A glutamate on a strand of the target, with more acidic residues in the adjoining loop and hydrophobic side chains nearby, is the most distinctive residue of this site. The target is a DUF6296 family protein from Streptomyces, possibly just one domain of it, and the binder is a 126-residue nanobody. Nothing here has been tested at the bench: structures and effects on binding all come from a model.

Target: MPDKERGAGHVVRYELVFQEPGGEDETVLVHRTDRTGPGGNPIYTDESGIVQAEISNQAEVRIIHTSRYQQPPTVKAVRVSP

Starting nanobody: QVQLQESGGGLVQAGGSLRLSCAASGNVPRIPAAGWYRQAPGKERELVASIFFVGLTNYADSVKGRFTISRDNAKNTVYLQMNSLKPEDTAVYYCAASIRVPSGGGGGTAKLKLYWGQGTQVTVSS

Backbone model:
């Protein structure tokens, strides 16, 4: 196996799109890591490691955080075109 | 050009408190993602606390319950409130922030660029 992406079947990169009512969406590029989240899907992080998300092969997003938040943010994962 | 400036470090006795500030200069409408890192002598830099999106936070286990990160987008400033300080919290603390910059050419999608501060020393004495 010449590189790790070949047999995985999962997307290597996503843009996470955080939707803001009445404002412009914010995006951040995230890359697949070797870690796995509690749901069994790969964990993706941005360049800094500040933003972390578990993303399924259906592009379902769970943002990794420790805060209690009454209304979860609207976020989606968009594949980065080849 | 955006620059990050930390302040609020210093010498404090164990059990004391400090509040670190990280102010972004330039035309910065808000800071969607920011974090505080620290590096003690002989140790690797570690992420201590982060705040991102609409206020989601993460904390290292060693500071959970004692440190609180917050953000004031009107002031383009990120804070780290540090309570119940211990000698093992002694380190240089660095602010990092992902800040929106125009993508150029009017593509419509803002990109986030990562910026780092220069660091501020926190020393906790016994």
């Amino acid at each position: 196996m010449p590189d790790k992406e070949r047999g995985a079947g999962h997307v290597v990169r996503y843009e996470l799109v955080f939707q803001e009512p009445g404002g412009e969406d914010e995006t951040v590029l995230v890359h697949r890591t070797d870690r796995t989240g509690p749901g069994g899907n790969p964990i993706y992080t941005d360049e800094s490691g500040i933003v972390q998300a578990e993303i399924s092969n259906q592009a379902e997003v769970r943002i990794i955080h420790t805060s209690r938040y009454q209304q979860p943010p609207t976020v989606k994962a968009v594949r980065v075109s080849p | 050009q955006v620059q990050l400036q930390e302040s609020g470090g210093g010498l404090v006795q164990a059990g004391g408190s400090l509040r670190l500030s990280c102010a972004a200069s330039g035309n910065v409408p808000r800071i969607p993602a920011a974090g505080w890192y620290r590096q003690a002598p002989g140790k690797e830099r570690e992420l201590v606390a982060s705040i991102f999106f609409v206020g989601l936070t993460n904390y290292a286990d060693s500071v959970k319950g004692r440190f609180t990160i917050s953000r004031d987008n009107a002031k383009n400033t990120v804070y780290l409130q540090m309570n119940s300080l211990k000698p093992e919290d002694t380190a240089v603390y660095y602010c990092a922030a992902s800040i929106r910059v125009p993508s150029g050419g009017g593509g419509g999608t803002a990109k986030l660029k990562l910026y780092w501060g220069q660091g501020t020393q926190v020393t906790v004495s016994s």

Numbering is sequential along each chain, not an antibody scheme. All substitutions are in the nanobody, and each mutant is built on and compared with the working design, the best so far.

At the start, CDR1 meets target Glu20 and Glu26, CDR2 lies along target Ile63 to Ser67, and CDR3 reaches target Glu24, Thr27 and Val28.

## Arg30Tyr/Phe53Val

Arg30 in CDR1 forms salt bridges with target Glu20 and Glu26, while Phe53 in CDR2 rests on target Phe18. The mutant is a poorer predicted binder. The model cannot place it reliably, so there are no new contacts to read. Losing either the charge pairing or the aromatic contact could be responsible.

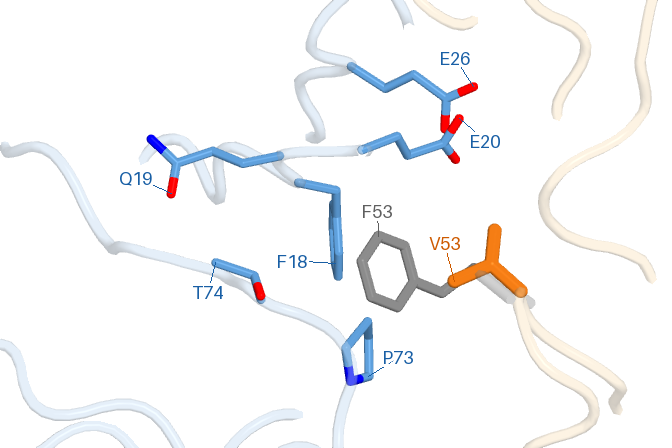
Phe53Val near target Phe18, Glu20 and Pro73, with the old side chain gray, the new one orange and target residues blue. These views use one predicted model apiece and draw its polar contacts as dashes; the discussion ignores those that don't recur across predictions.

## Pro32Gly/Gly35Pro

In CDR1, Pro32 leans on target Glu26 and Gly35 grazes target Ile50. The calculation disfavors this pair and gives no trustworthy binding geometry. Glycine loosens a backbone and proline restricts it, so CDR1 may be distorted.

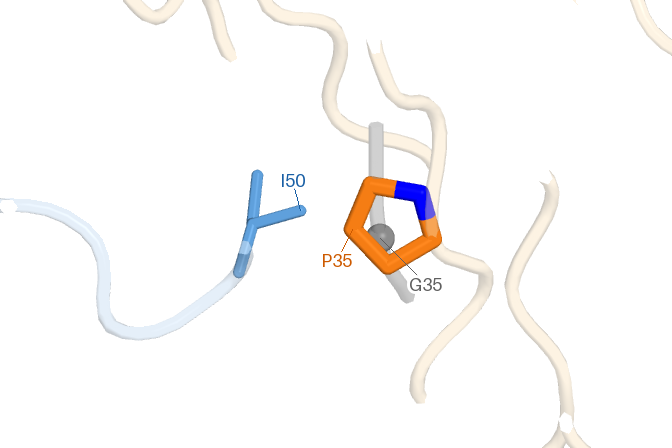
Gly35Pro beside target Ile50.

## Arg30Tyr/Leu112Phe

Arg30's salt bridges are removed again, this time alongside a change to CDR3's Leu112, which sits against target Val28. The mutant ranks worse, with its placement uncertain. Arg30Tyr is shared with the first mutant, which casts suspicion on the lost charge without clearing Phe112.

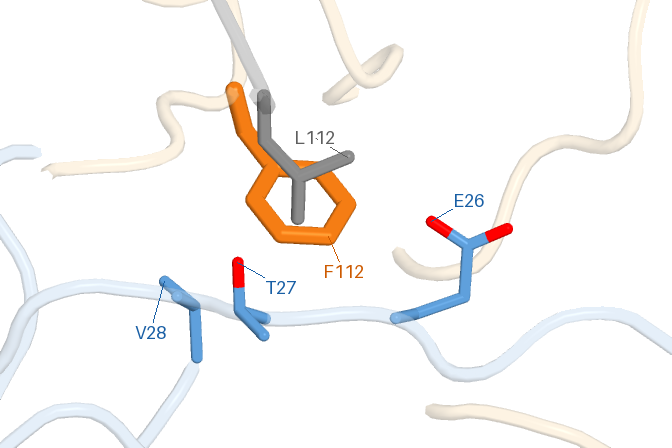
Leu112Phe with target Glu26, Thr27 and Val28.

## Pro32Leu/Asn58Pro

Pro32 contacts target Glu26, and Asn58 in CDR2 hydrogen-bonds to the backbone of target Ile64 and Thr66. The change is predicted to be neutral and is not kept. The nanobody shifts, with Leu32 reaching target Phe18 and Val28. Pro58 lies against target His65 and Thr66 without Asn58's hydrogen bonds, so better hydrophobic packing may offset lost polar contacts.

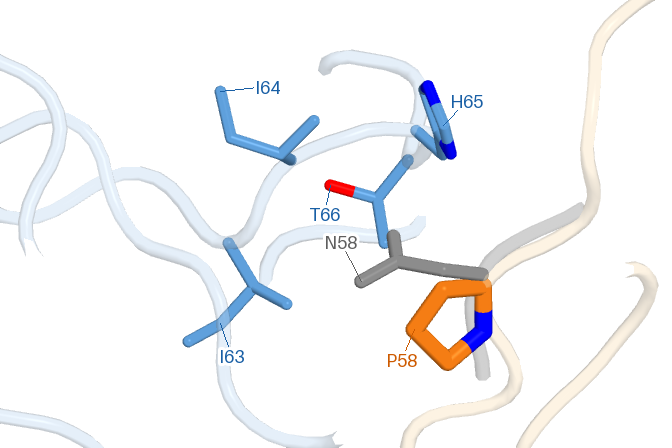
Asn58Pro near target Ile63 to Thr66, with the old binder laid onto the new pose.

## Ser98Leu/Arg100Thr

Both positions are in CDR3, where Ser98 just brushes target Asp46 and Arg100 makes a salt bridge with target Glu24. This is a far better predicted binder and becomes the working design. Thr100 hydrogen-bonds to target Glu26, while the binder's Ser103 and Ala110 take over contact with Glu24. Leu98 only skims target Asp46 and Val51. A short polar residue at 100 may let the loop settle closer, though either substitution could carry the gain.

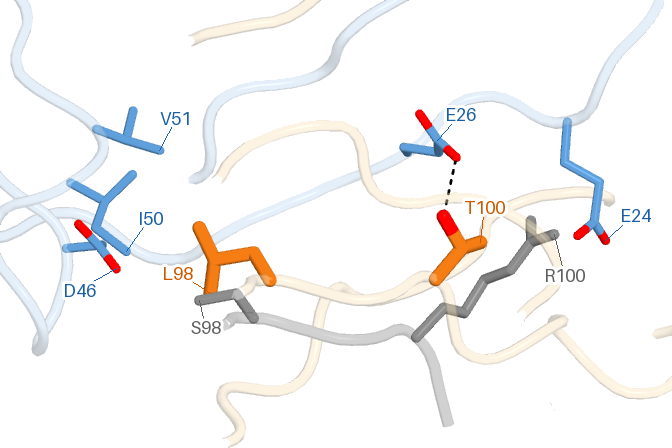
Arg100Thr and Ser98Leu with target Glu24, Glu26, Asp46 and Val51.

## Gly105Val/Thr109Arg

Further along CDR3, Gly105 has no lasting contact and Thr109 rests on target Thr27. The calculation favors the mutant, so both substitutions are carried forward. Arg109 extends across target Thr27 to Val17, and the binder's Ala110 gains a hydrogen bond to Thr27. Val105 hardly meets target Glu24. Arginine's long stem probably supplies useful packing, despite bringing positive charge near target Lys76.

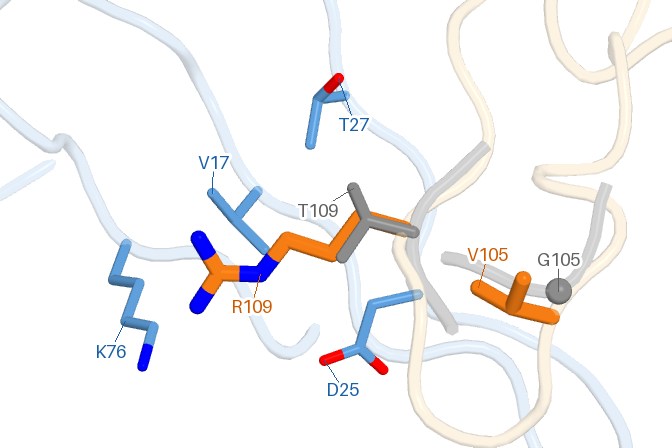
Thr109Arg and Gly105Val with target Val17, Asp25, Thr27 and Lys76.

## Arg30Trp/Leu98Ser

Arg30 still pairs with target Glu20 and Glu26, and Leu98 lightly touches target Asp46 and Val51. The mutant ranks far worse, and no dependable complex emerges. Serine was present at 98 in the starting interface, so the missing arginine is the likelier cause of the uncertain docking, although the reversion may also cost something.

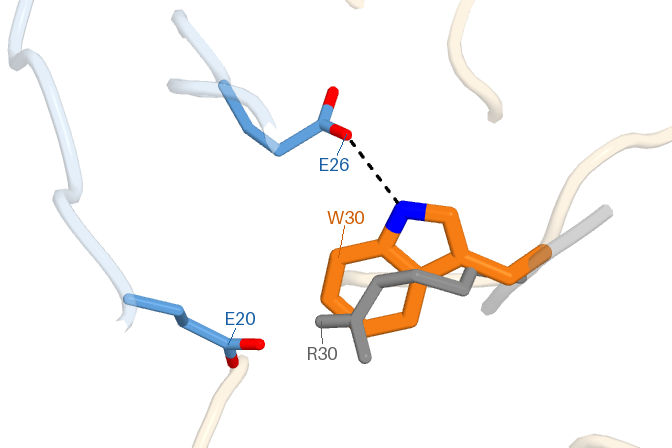
Arg30Trp beside target Glu20 and Glu26.

## Arg109Thr/Ala110Val

Arg109 covers target Val17 and Thr27, while Ala110 touches target Glu24 and pairs its backbone with target Asp25 and Thr27. The pair is predicted to diminish binding. Val110 preserves the backbone pairing, but Thr109 no longer reaches Val17, and the hydrogen bonds from the binder's Thr100 and Ser103 disappear. Shortening 109 or crowding 110 may unseat the loop.

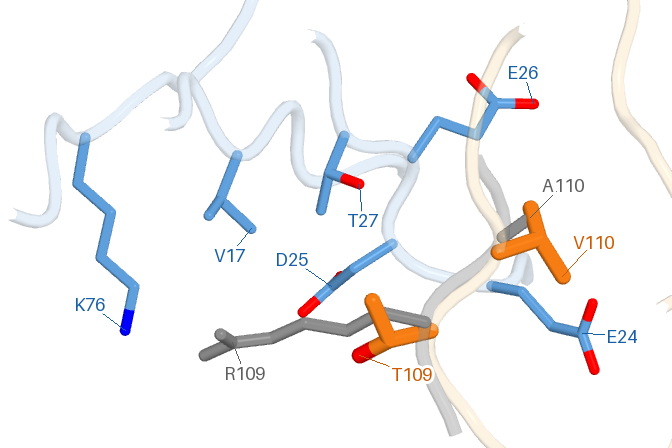
Ala110Val and Arg109Thr with target Val17 and Glu24 to Thr27.

## Tyr59Asn/Arg109Lys

Tyr59 in CDR2 grazes target Thr66, and Arg109 lies over target Val17 and Thr27. The mutant ranks about the same, leaving the working design unchanged. Asn59 makes a backbone hydrogen bond to Thr66, and Lys109 keeps only the Thr27 contact. Another long, flexible cation seems acceptable at 109, even without reaching Val17.

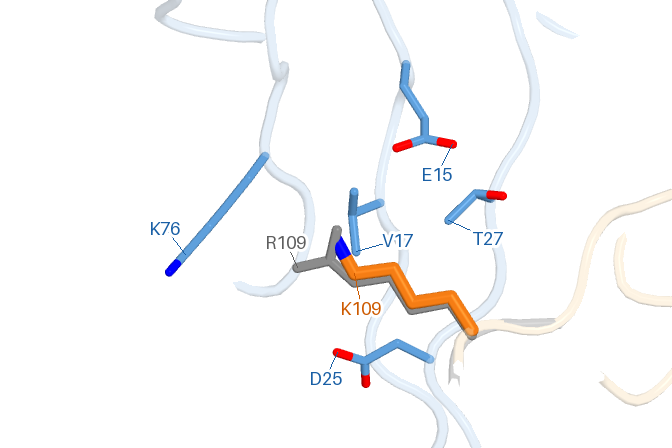
Arg109Lys with target Val17, Thr27 and Lys76.

## Pro32Phe/Phe53Ser

In the working design, Pro32 is only marginally in contact with target Glu26, and Phe53 sits against target Pro73. These substitutions are predicted to be beneficial and are kept. Phe32 packs against target Phe18, while Ser53 has no steady partner. In effect, an aromatic ring moves from CDR2 to CDR1, and the smaller residue at 53 may make room for it.

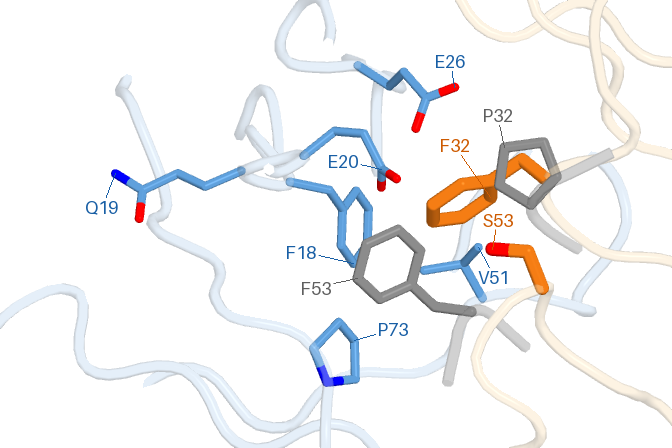
Pro32Phe and Phe53Ser with target Phe18, Glu20, Glu26 and Pro73.

## Ala96Gly/Pro102Ala

These CDR3 residues are peripheral, with Ala96 brushing target Ile50 and Pro102 brushing target Glu24. The calculation shows no preference, so neither substitution is adopted. Gly96 remains marginal and Ala102 loses contact. Packing on Ile50 passes from the binder's Tyr37 and Leu98 to its Ser50 and Phe52, apparently an even trade.

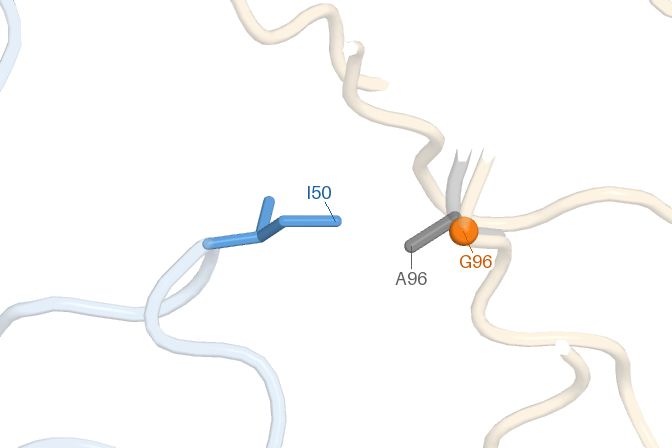
Ala96Gly beside target Ile50.

## Thr100His/Arg109Tyr

Thr100 hydrogen-bonds to target Glu26, and Arg109 spans target Val17 and Thr27. The result is a much poorer predicted binder. Yet His100 bonds to both target Glu24 and Glu26, and Tyr109 adds contact with target Asp25. The binder's Ala110 and Leu112 lose some of their hold on target Glu26 to Val28, so the rings may disturb the loop's fit, but the contacts do not explain so large a drop.

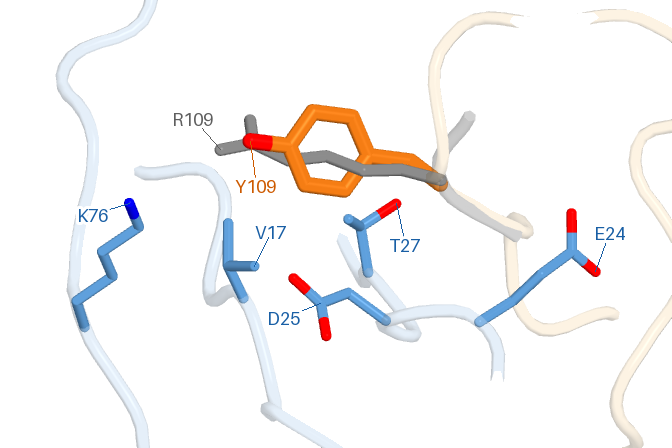
Arg109Tyr with target Val17, Asp25, Thr27 and Lys76.

## Gly55Ser/Gly104His

Gly55 in CDR2 skims target Ser67 and Gln70, and Gly104 in CDR3 skims target Glu24. The mutant is disfavored by the calculation. Ser55 gains hydrogen bonds to Ser67 and Gln70, but His104 finds no stable partner, and the binder's Leu98 and Ala110 lose contacts. One of these loops may need a backbone shape that glycine adopts more easily.

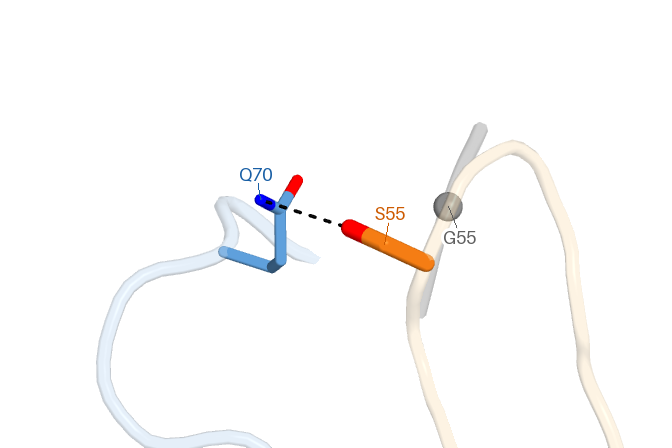
Gly55Ser beside target Gln70.

## Ser50Thr/Thr57Lys

In CDR2, Ser50 lightly contacts target Ile50, and Thr57 hydrogen-bonds to target Thr66 and Ser67. Predicted binding is essentially unchanged, and the working design stands. Thr50 packs more fully on Ile50. Lys57 loses threonine's side-chain bonding but retains the backbone pairing, which may be what matters most there.

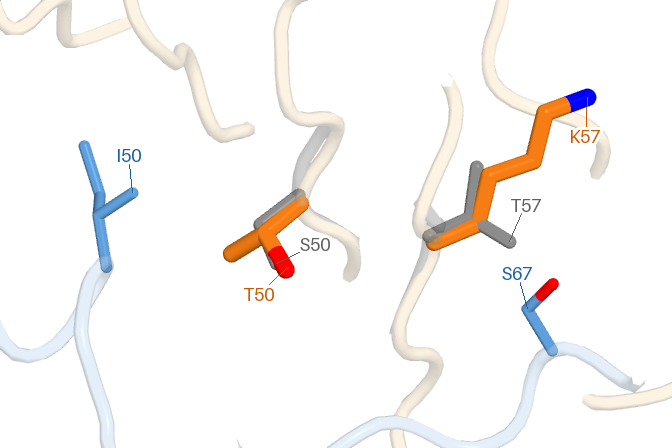
Thr57Lys and Ser50Thr with target Ser67 and Ile50.

## Ala33Gly/Leu112Gln

Ala33 in CDR1 just touches target Ile50, while Leu112 lies along target Glu26, Thr27 and Val28. The pair is predicted to boost binding and joins the working design. Gln112 hydrogen-bonds to Glu26 and the Thr27 backbone, and the binder's Phe32 spreads onto target Glu20, Glu26 and Val28. An amide plausibly suits this polar strand edge better than leucine, though Gly33, still barely in contact, could help Phe32 settle.

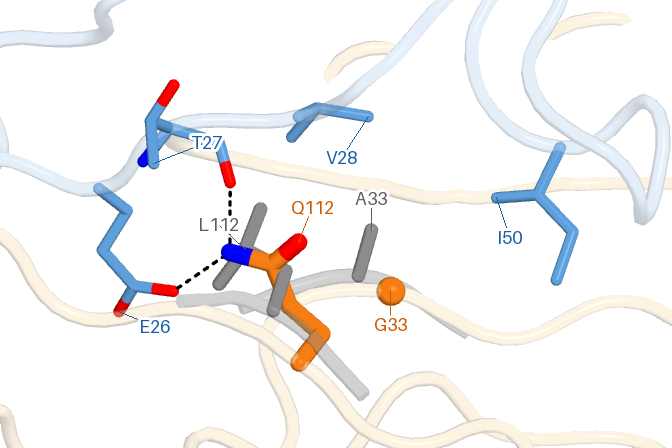
Leu112Gln and Ala33Gly with target Glu26, Thr27, Val28 and Ile50.

## Leu98Phe/Ser103Arg

Leu98 now rests on target Ile50, and Ser103 hydrogen-bonds to target Glu24. The change is predicted to be strongly deleterious. Phe98 touches target Val28 and Asp46 as well as Ile50, but Arg103 makes no lasting contact despite the nearby acids. Losing serine's short-range bonds, or wedging in the larger ring, could account for the fall.

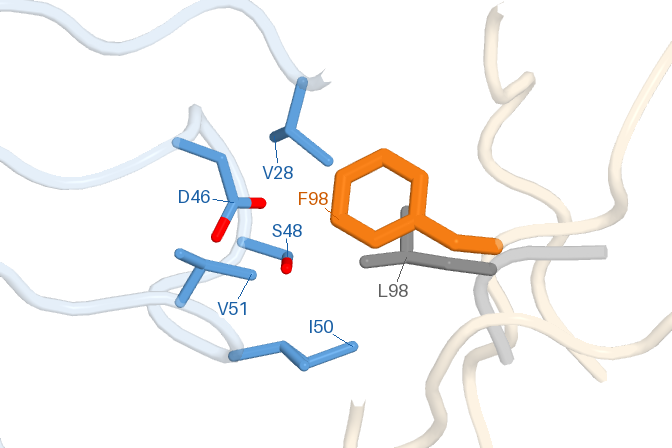
Leu98Phe with target Val28, Asp46 and Ile50.

## Gly108Asn/Leu114Tyr

In CDR3, Gly108 grazes target Glu24 and Asp25, and Leu114 sits against target Glu47 and Ser48. This mutant ranks worse. Tyr114 adds a hydrogen bond to target Asp46, and Asn108 remains peripheral. However, the binder's Phe32, Ser53 and Val54 lose contacts with target Glu20 and Pro21, suggesting that a gain on one side loosens the other.

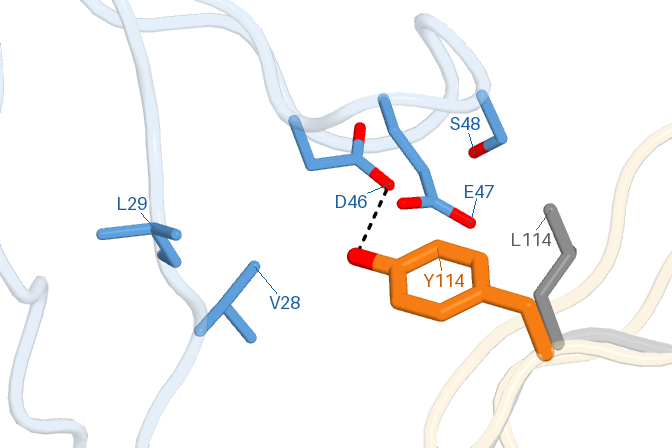
Leu114Tyr with target Asp46, Glu47 and Ser48.

## What this target wants

The best design is the working design reached with Ala33Gly/Leu112Gln, carrying Pro32Phe/Ala33Gly/Phe53Ser/Ser98Leu/Arg100Thr/Gly105Val/Thr109Arg/Leu112Gln in all. It is a far better predicted binder than the start, with a confidently modelled interface.

Final nanobody: QVQLQESGGGLVQAGGSLRLSCAASGNVPRIFGAGWYRQAPGKERELVASIFSVGLTNYADSVKGRFTISRDNAKNTVYLQMNSLKPEDTAVYYCAALITVPSGVGGGRAKQKLYWGQGTQVTVSS

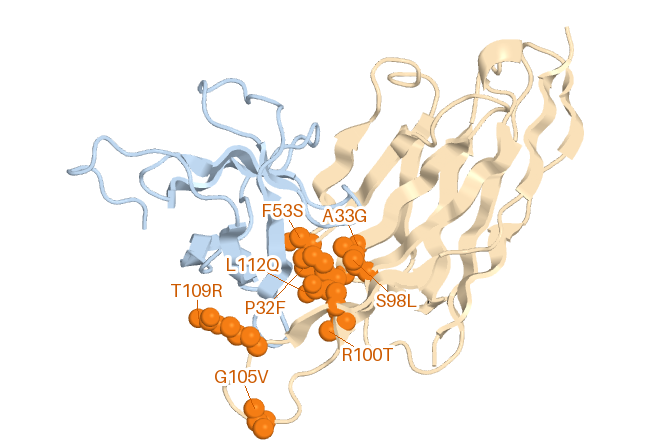
The final complex, with the target pale blue, the binder pale orange and side chains that differ from the start as orange spheres.

The predictions favor surrounding target Glu26 with a positive charge from Arg30, which also reaches target Glu20, and neutral hydrogen-bond donors from Thr100 and Gln112. They favor a small hydroxyl at binder position 103 for target Glu24, and a long arginine or lysine at 109 beside target Thr27.

For the hydrophobic surface, the preferred arrangement has Phe32 over target Phe18 and Val28, a small Ser53 alongside, and Phe52 and Leu98 on target Ile50. Backbone pairing from binder positions 57 and 110 holds the two flanks.

Because substitutions came in pairs, these individual roles remain inferences. The calculations argue against aromatics in place of Arg30, extra bulk around binder positions 98 to 104, and casual replacement of loop glycines. Nor do they reward contacts for their own sake: several mutants add hydrogen bonds and still rank worse, while the largest predicted gain gives up a salt bridge.